# Designing a nanobody against an FtsH extracellular domain

An exposed β-strand poses a mixed chemical problem: its backbone needs precisely aligned hydrogen-bond partners, while the greasy and charged side chains around it each need suitable neighbours. Such a strand, with a nearby helix and loops, forms the site on this target, the peptidase M41 FtsH extracellular domain-containing protein of Chamaesiphon polymorphus.

Target sequence: MTIVTIASACDTTFFQKSDSVTNTLAYPEFIAKVKQKQIEKAGISADRTQALVEAKDGKKTIVKLSPDDSQLINILTENAVDIYVIPVRNFNK

Starting nanobody: QVQLVQSGGGLVQAGGSLRLSCAASVRTFSLYLMGWYRQAPGKQRELVADIYTDGNTFYADSGKGRFTISRDNAKNTVYLQMNRLKPEDTAVYYCHAIRVGVPRGAAWGQGTQVTVSS

The two are predicted to dock like this:
């Protein structure tokens, strides 16, 4: 979910700050980064809808998952990603 | 670090049933998501079913309605009951385990062959 709202209506010369932007990563881009060995850890939500993904540089992102993806765990395992399960409620920090 | 030992495969005629078992060498089995994958010749390994720590289950379409995953936390064991087997179910079946909260990668069992003859 992307939140950045809104340059105010009054002035386009400044950029509105957002301190609570949730970083997300599209699923195809996530898979590409996994295959490039750029992903260290992936916490899979208990309902299989989301993953909290940590890159090797420490950057954390949220990836929406498809429940129909039968290959995700294989791909993560083949690329040495540390996999774990996270309760769904912990994704909204 | 988790060791998973599988049993229960074999040869069965179409329409028959098999029950696969997978025993885990951990003290905290109740903290593991357990599941089954399969790999048919020439194909990639694919999800069959998962059972979560709270008992919720997920089934891939290929076995939905015919396969039942269950767990017995007192025996550190997960099961896959496979009914109305078809030749298309012929594969090596693997159990897997993923721990809640501790990143350590997926653990995989050694695989067991299931062969369904027509």
């Amino acid at each position: 979910m992307t939140i950045v709202t809104i340059a105010s209506a009054c002035d386009t010369t400044f950029f509105q700050k957002s301190d609570s932007v949730t970083n997300t990563l599209a699923y195809p881009e996530f898979i590409a980064k996994v295959k490039q060995k750029q992903i260290e850890k992936a916490g899979i939500s208990a309902d299989r809808t989301q993953a909290l993904v940590e890159a090797k540089d420490g950057k954390k992102t949220i990836v929406k998952l498809s429940p129909d993806d039968s290959q995700l765990i294989n791909i993560l395992t083949e690329n040495a990603v540390d996999i774990y399960v996270i309760p769904v409620r912990n994704f909204n920090k | 670090q988790v060791q998973l030992v599988q049993s229960g495969g074999g040869l069965v005629q179409a329409g028959g049933s098999l029950r696969l078992s997978c025993a885990a060498s951990v003290r905290t089995f109740s903290l593991y998501l357990m599941g089954w994958y399969r790999q048919a010749p020439g194909k990639q390994r694919e999800l069959v079913a998962d059972i979560y720590t709270d008992g919720n289950t997920f089934y891939a379409d290929s076995g939905k309605g015919r396969f039942t995953i269950s767990r017995d936390n007192a025996k550190n064991t997960v099961y896959l009951q496979m009914n109305r087997l078809k030749p298309e179910d012929t594969a090596v079946y693997y159990c897997h385990a993923i721990r809640v909260g501790v990143p350590r990668g997926a653990a995989w069992g050694q695989g067991t062959q299931v062969t369904v003859s027509s």

Every structure and effect on binding here is a computational judgement from a model's assessment of the interface, not a measurement. Numbering is sequential along each chain and follows no antibody scheme.

Initially, the nanobody's CDR3 loop runs along target Ile83 to Val85, CDR2 meets target Arg48, and the framework covers target Ser70 to Thr77. Each step edits the parent sequence, meaning the best nanobody so far.

Step 1. Val102Tyr enlarges a CDR3 residue that only grazes target Ile83 and Tyr84. Predicted binding is essentially unchanged, and the parent sequence stays. The tyrosine finds no lasting partner. Elsewhere, CDR2 gains contacts while binder Gly105 loses its backbone hydrogen bond, so gains and losses may cancel.

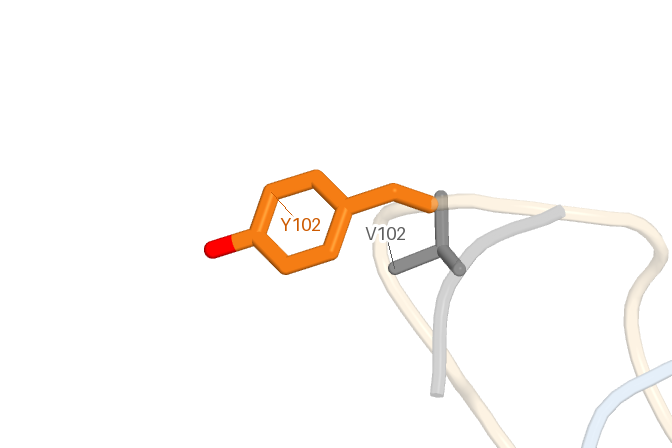
Val102Tyr, with no target residue near enough to draw; close-ups show the old side chain in gray, the new in orange and target residues in blue. In every panel, a dashed line is a polar contact in that particular model; only those that persist from model to model count as bonds in the text.

Step 2. Arg99Asn shortens a CDR3 residue whose backbone hydrogen-bonds to that of target Val85. The variant is predicted to bind worse and is dropped. The model cannot place it reliably on the target. Asparagine offers the same backbone groups, so the arginine side chain may matter indirectly, perhaps by supporting the loop's shape.

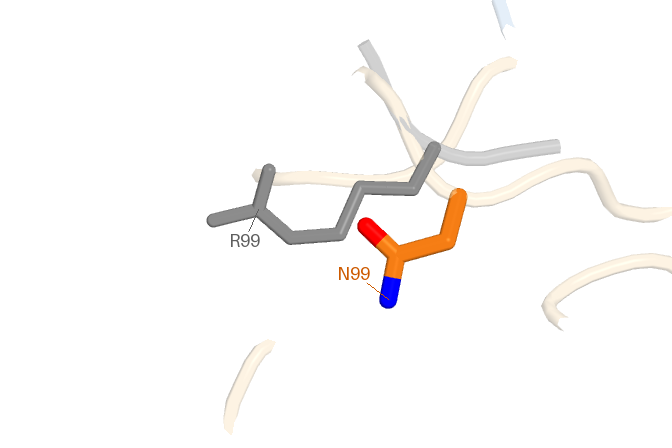
Arg99Asn, with no target residue close enough to show.

Step 3. Ile98Trp replaces a CDR3 side chain nestled against target Ile83, Tyr84 and Val85. The edit is computed to be unfavorable, so isoleucine stays. No dependable binding geometry emerges. Both residues are hydrophobic, but the broad indole ring is probably too large for this space.

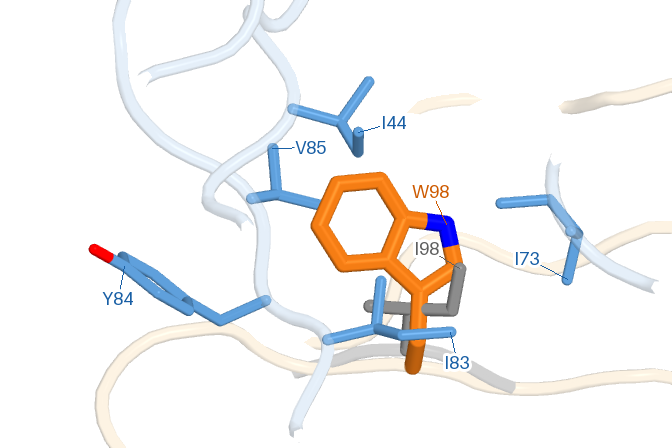
Ile98Trp laid onto the parent's pose, among target Ile44, Ile73, Ile83, Tyr84 and Val85.

Step 4. Arg99Trp puts an aromatic residue where the binder's backbone pairs with target Val85. This is predicted to diminish binding, and arginine remains. The complex is again uncertain. With both a small polar residue and a large aromatic one faring poorly, arginine's charge or flexible reach may be what counts.

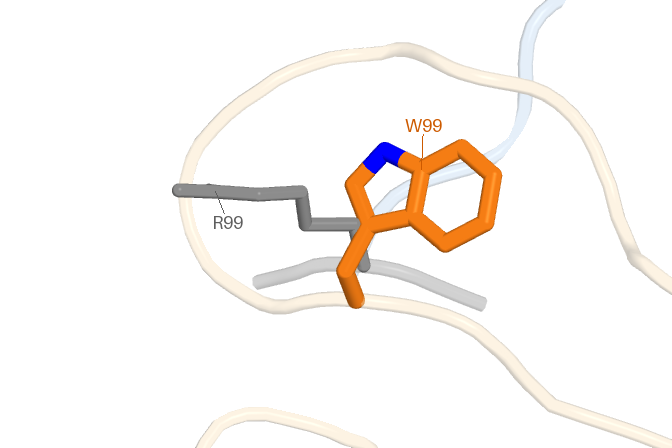
Arg99Trp, with no target residue within drawing range.

Step 5. Val100Thr swaps a methyl for a hydroxyl in a CDR3 side chain resting on target Val85. The edit is computed to be neutral and is not kept. Threonine retains that contact and also reaches target Pro87. Its branched shape resembles valine's, which probably explains the tolerance.

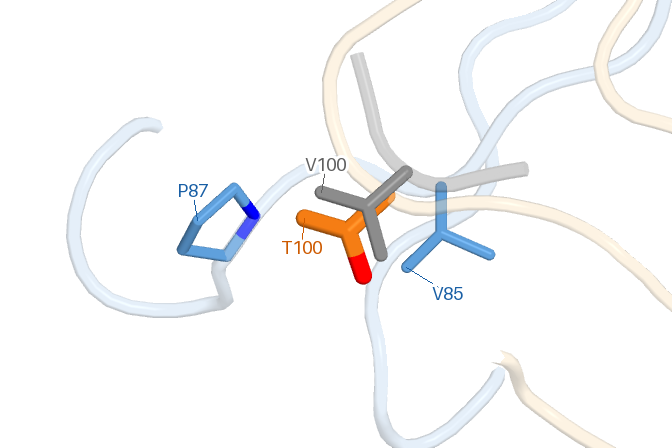
Val100Thr beside target Val85 and Pro87.

Step 6. Pro103Trp replaces the CDR3 proline lying against target Lys41, Asp82 and Tyr84. The variant is less likely to bind, by the model, and is set aside. Its placement is too uncertain for contacts to be read. Proline restricts the backbone and takes little room, and tryptophan may forfeit both advantages.

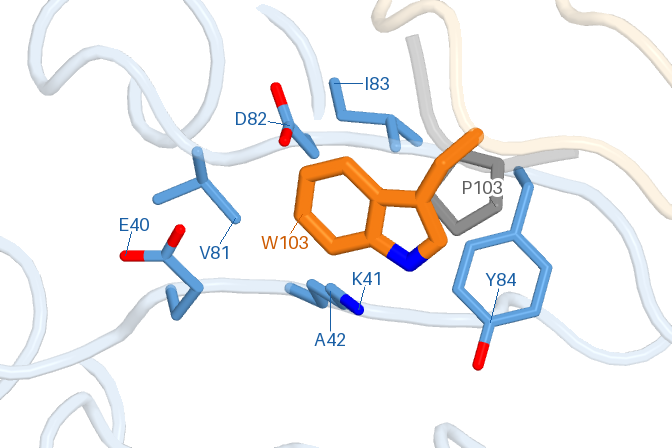
Pro103Trp laid onto the parent's pose, near target residues including Lys41, Asp82 and Tyr84.

Step 7. Gly105Lys adds a charged side chain to a CDR3 residue whose backbone hydrogen-bonds to that of target Ile83. The edit is predicted to boost binding greatly and enters the parent sequence. Lysine lies against target Ala80 and forms a salt bridge and a backbone hydrogen bond with target Asp82. Binder Arg104 takes over the pairing with target Ile83, and binder Ile98 gains contact with target Ile73, although binder Arg45 loses its hydrogen bonding to target Asn74. The new charge pair is the likeliest cause, possibly helped by the adjusted strand pairing.

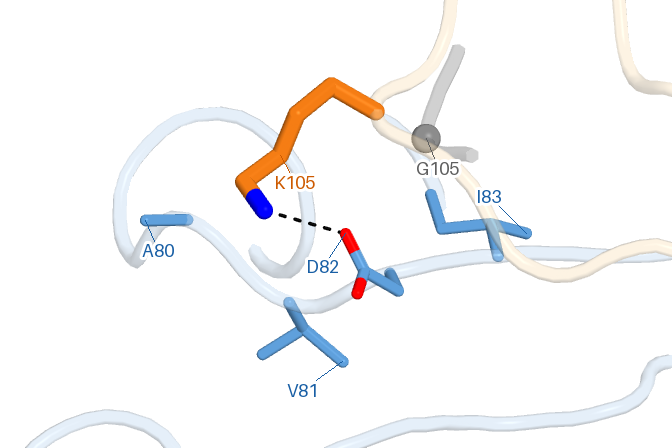
Gly105Lys with target Ala80, Val81, Asp82 and Ile83.

Step 8. Tyr52Asn shrinks a CDR2 residue that now touches target Ala46, Val85 and Val88. The variant is predicted to bind better and becomes the parent sequence. Asparagine hydrogen-bonds to the backbone of target Ala46. Binder Asn56 also gains a hydrogen bond to target Arg48, and binder Arg45 regains one to target Asn74. A short amide seems to suit this loop better than a ring, because it can satisfy an exposed backbone group.

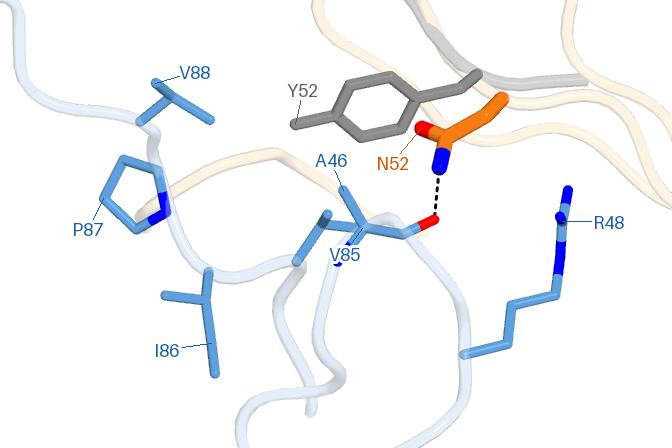
Tyr52Asn with target Ala46, Arg48 and Val85 through Val88.

Step 9. Lys105His replaces the lysine that touches target Ala80 and pairs with target Asp82. The edit is computed to be strongly unfavorable, so lysine stays. Histidine makes no persistent contact, and framework and CDR2 contacts are lost too. Being shorter and mostly uncharged at neutral pH, it probably cannot sustain the salt bridge, which supports the reading of step 7.

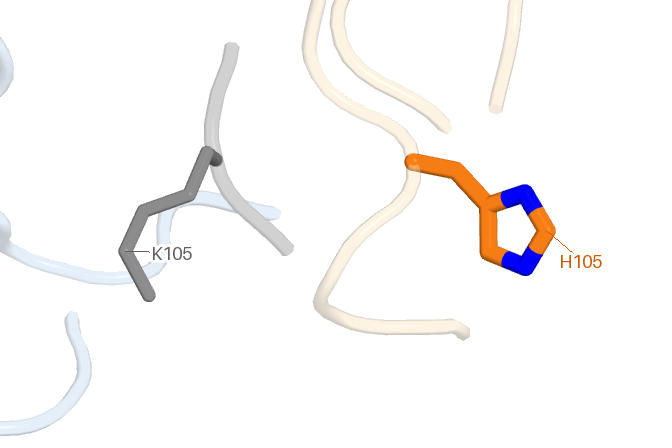
Lys105His, with the parent laid onto the new pose and no target residue near enough to draw.

Step 10. Phe58Asn removes a CDR2 ring that, in the current parent, touches target Arg48 and Pro67. The variant is about as likely to bind, by the model, and is not adopted. Asparagine touches only target Arg48, suggesting that the ring and its proline contact contribute little.

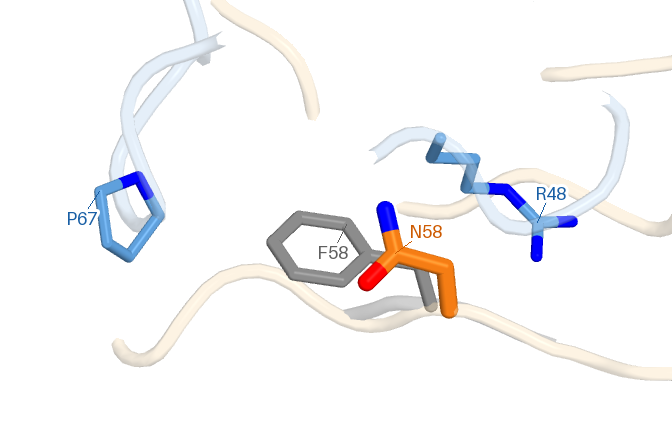
Phe58Asn beside target Arg48 and Pro67.

Step 11. Phe58Lys exchanges the same ring, against target Arg48 and Pro67, for a flexible cation. The edit is computed to be favorable and joins the parent sequence. Lysine, like asparagine, touches only target Arg48, so direct contacts do not explain the difference. Longer-range attraction to target Asp68 and Asp69 is plausible, though no salt bridge appears.

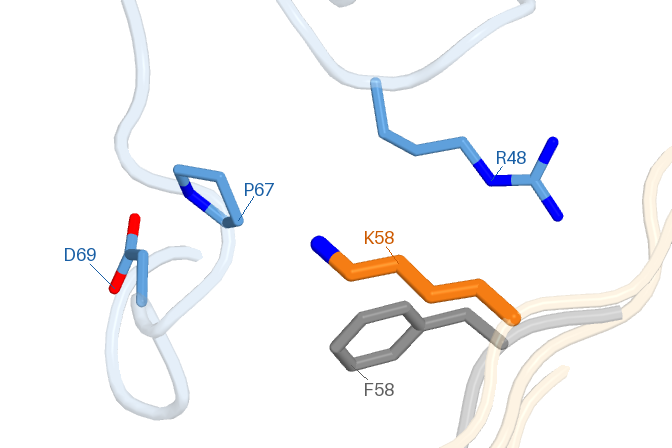
Phe58Lys with target Arg48, Pro67 and Asp69.

Step 12. Asn52Leu replaces the amide bonded to the backbone of target Ala46 with a hydrocarbon of similar size. The variant is predicted to bind worse, and asparagine is retained. Leucine touches target Ala46 and Arg48, but its side chain cannot hydrogen-bond. Being smaller than tyrosine is apparently not all that this position asks.

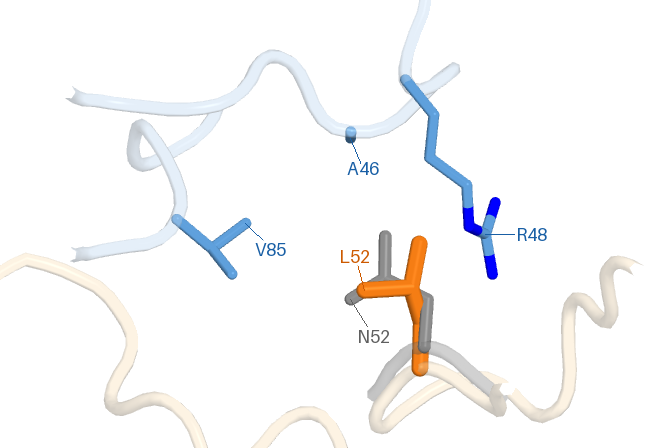
Asn52Leu with target Ala46, Arg48 and Val85.

Step 13. Gly101Glu adds an acidic side chain where the CDR3 backbone pairs with target Val85. Predicted binding holds about level, and the parent sequence is unchanged. The backbone bond survives, and glutamate touches target Pro87. There seems to be room for a side chain here, with little to gain from this one.

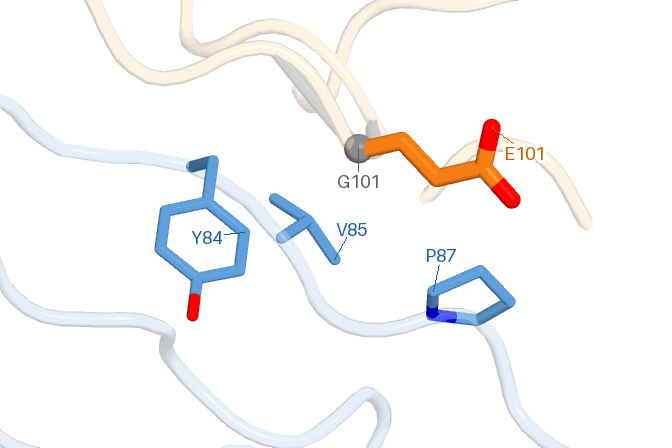
Gly101Glu with target Tyr84, Val85 and Pro87.

Step 14. Arg104Phe alters the CDR3 residue whose backbone now pairs with target Ile83. The edit is predicted to diminish binding and is discarded. Phenylalanine keeps the same bond, so the contacts leave the loss unexplained. A positive charge near target Asp82 may help even without a salt bridge.

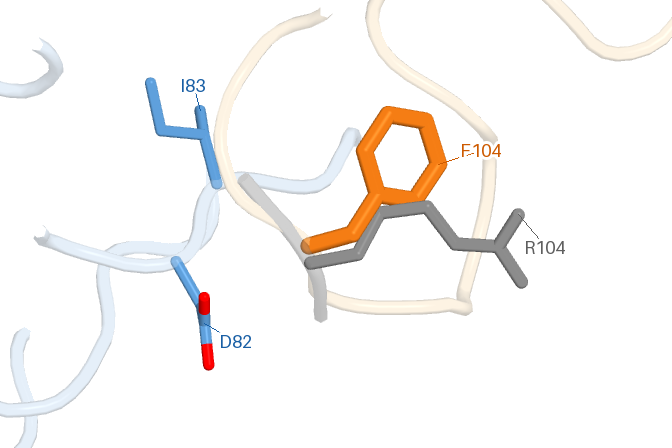
Arg104Phe beside target Asp82 and Ile83.

Step 15. Asn52Lys puts a long, charged side chain in place of the amide bonded to target Ala46. The variant is much less likely to bind, by the model, so asparagine stays. Lysine touches that alanine without the hydrogen bond. Binder Lys58 gains a bond to the backbone of target Pro67, but binder Tyr37 and Asn56 lose contacts. Repulsion from target Arg48 may compound the missing bond, which would explain a larger penalty than leucine's.

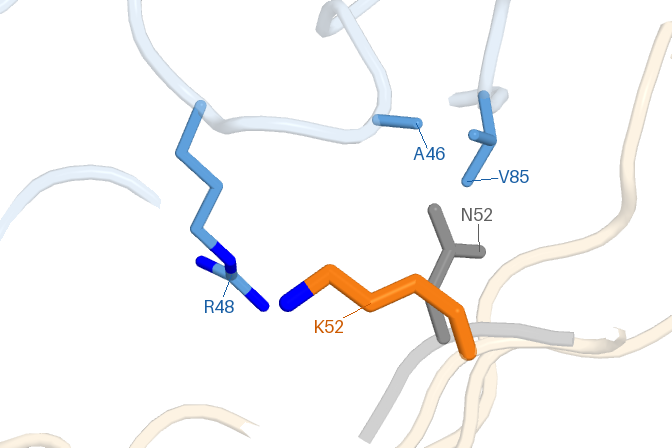
Asn52Lys with target Ala46, Arg48 and Val85.

Step 16. Arg99Tyr places a phenol ring on the residue whose backbone pairs with target Val85. The variant is predicted to bind far worse and is dropped. As with asparagine and tryptophan, the model settles on no trustworthy complex. An indirect role for arginine fits all these results, though its target contacts do not reveal that role.

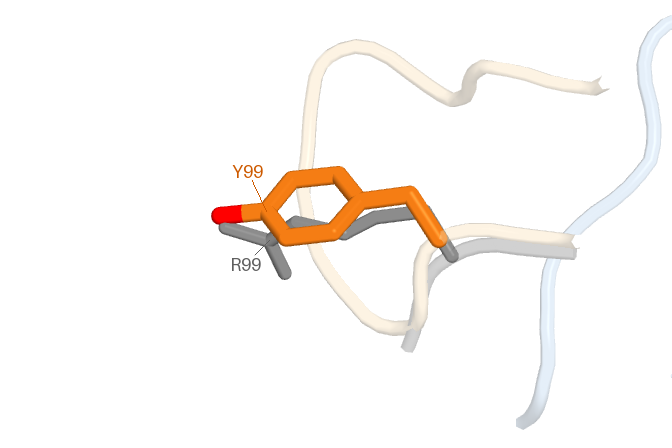
Arg99Tyr laid onto the parent's pose, with no target residue close enough to show.

Step 17. Pro103Leu replaces the proline now resting on target Lys41 and Tyr84. The edit is predicted to diminish binding sharply, and proline remains. Leucine keeps those contacts and adds target Asp82 and Ile83, but binder Lys105 loses its backbone hydrogen bond to that aspartate. Together with step 6, this suggests that proline's compact, constrained shape matters more than extra contact.

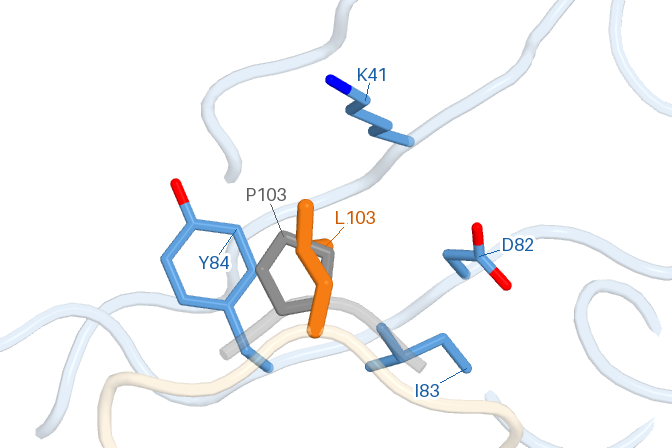
Pro103Leu with target Lys41, Asp82, Ile83 and Tyr84.

The best design overall is Tyr52Asn/Phe58Lys/Gly105Lys. It is predicted to bind far better than the starting nanobody, with a confidently modelled interface.

Final sequence: QVQLVQSGGGLVQAGGSLRLSCAASVRTFSLYLMGWYRQAPGKQRELVADINTDGNTKYADSGKGRFTISRDNAKNTVYLQMNRLKPEDTAVYYCHAIRVGVPRKAAWGQGTQVTVSS

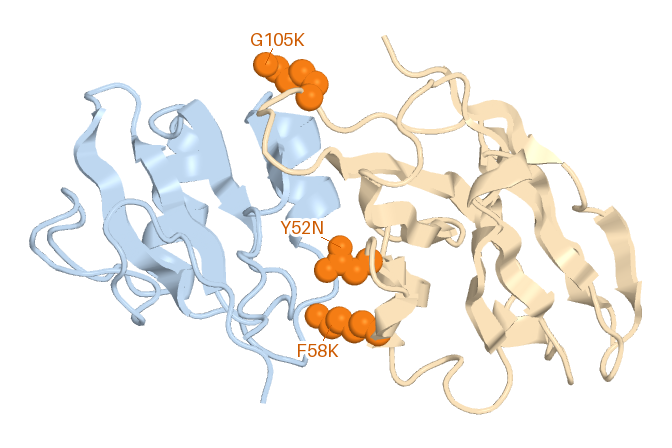
The final complex, with the target pale blue, the binder pale orange and the Tyr52Asn/Phe58Lys/Gly105Lys side chains as orange spheres.

Against this target, the predictions favor a CDR3 that pairs its backbone with target Ile83 and Val85 and offers target Asp82 a long, positive side chain from binder position 105. Within that loop they favor a moderately sized hydrophobic residue, isoleucine, at 98, proline at 103, and arginine at 99 and 104, even though both arginines meet the target through their backbones. In CDR2 they favor a short hydrogen-bonding amide at 52 and lysine at 58. Binder Asp50 pairs with target Arg48, and framework Tyr37, Arg45, Leu47 and Trp108 cover target Ser70 to Thr77, although no step tests these residues.

Binder positions 100 to 102 each tolerate the one substitution tried, without predicted gain. The predictions argue against extra bulk at 98 or 103, loss of the positive side chains at 99, 104 or 105, and an aromatic, greasy or positive residue at 52. They reward charge according to its surroundings: lysine is favored near the target's aspartates at 58 and 105, and strongly disfavored at 52, where it displaces a hydrogen bond to the target's backbone.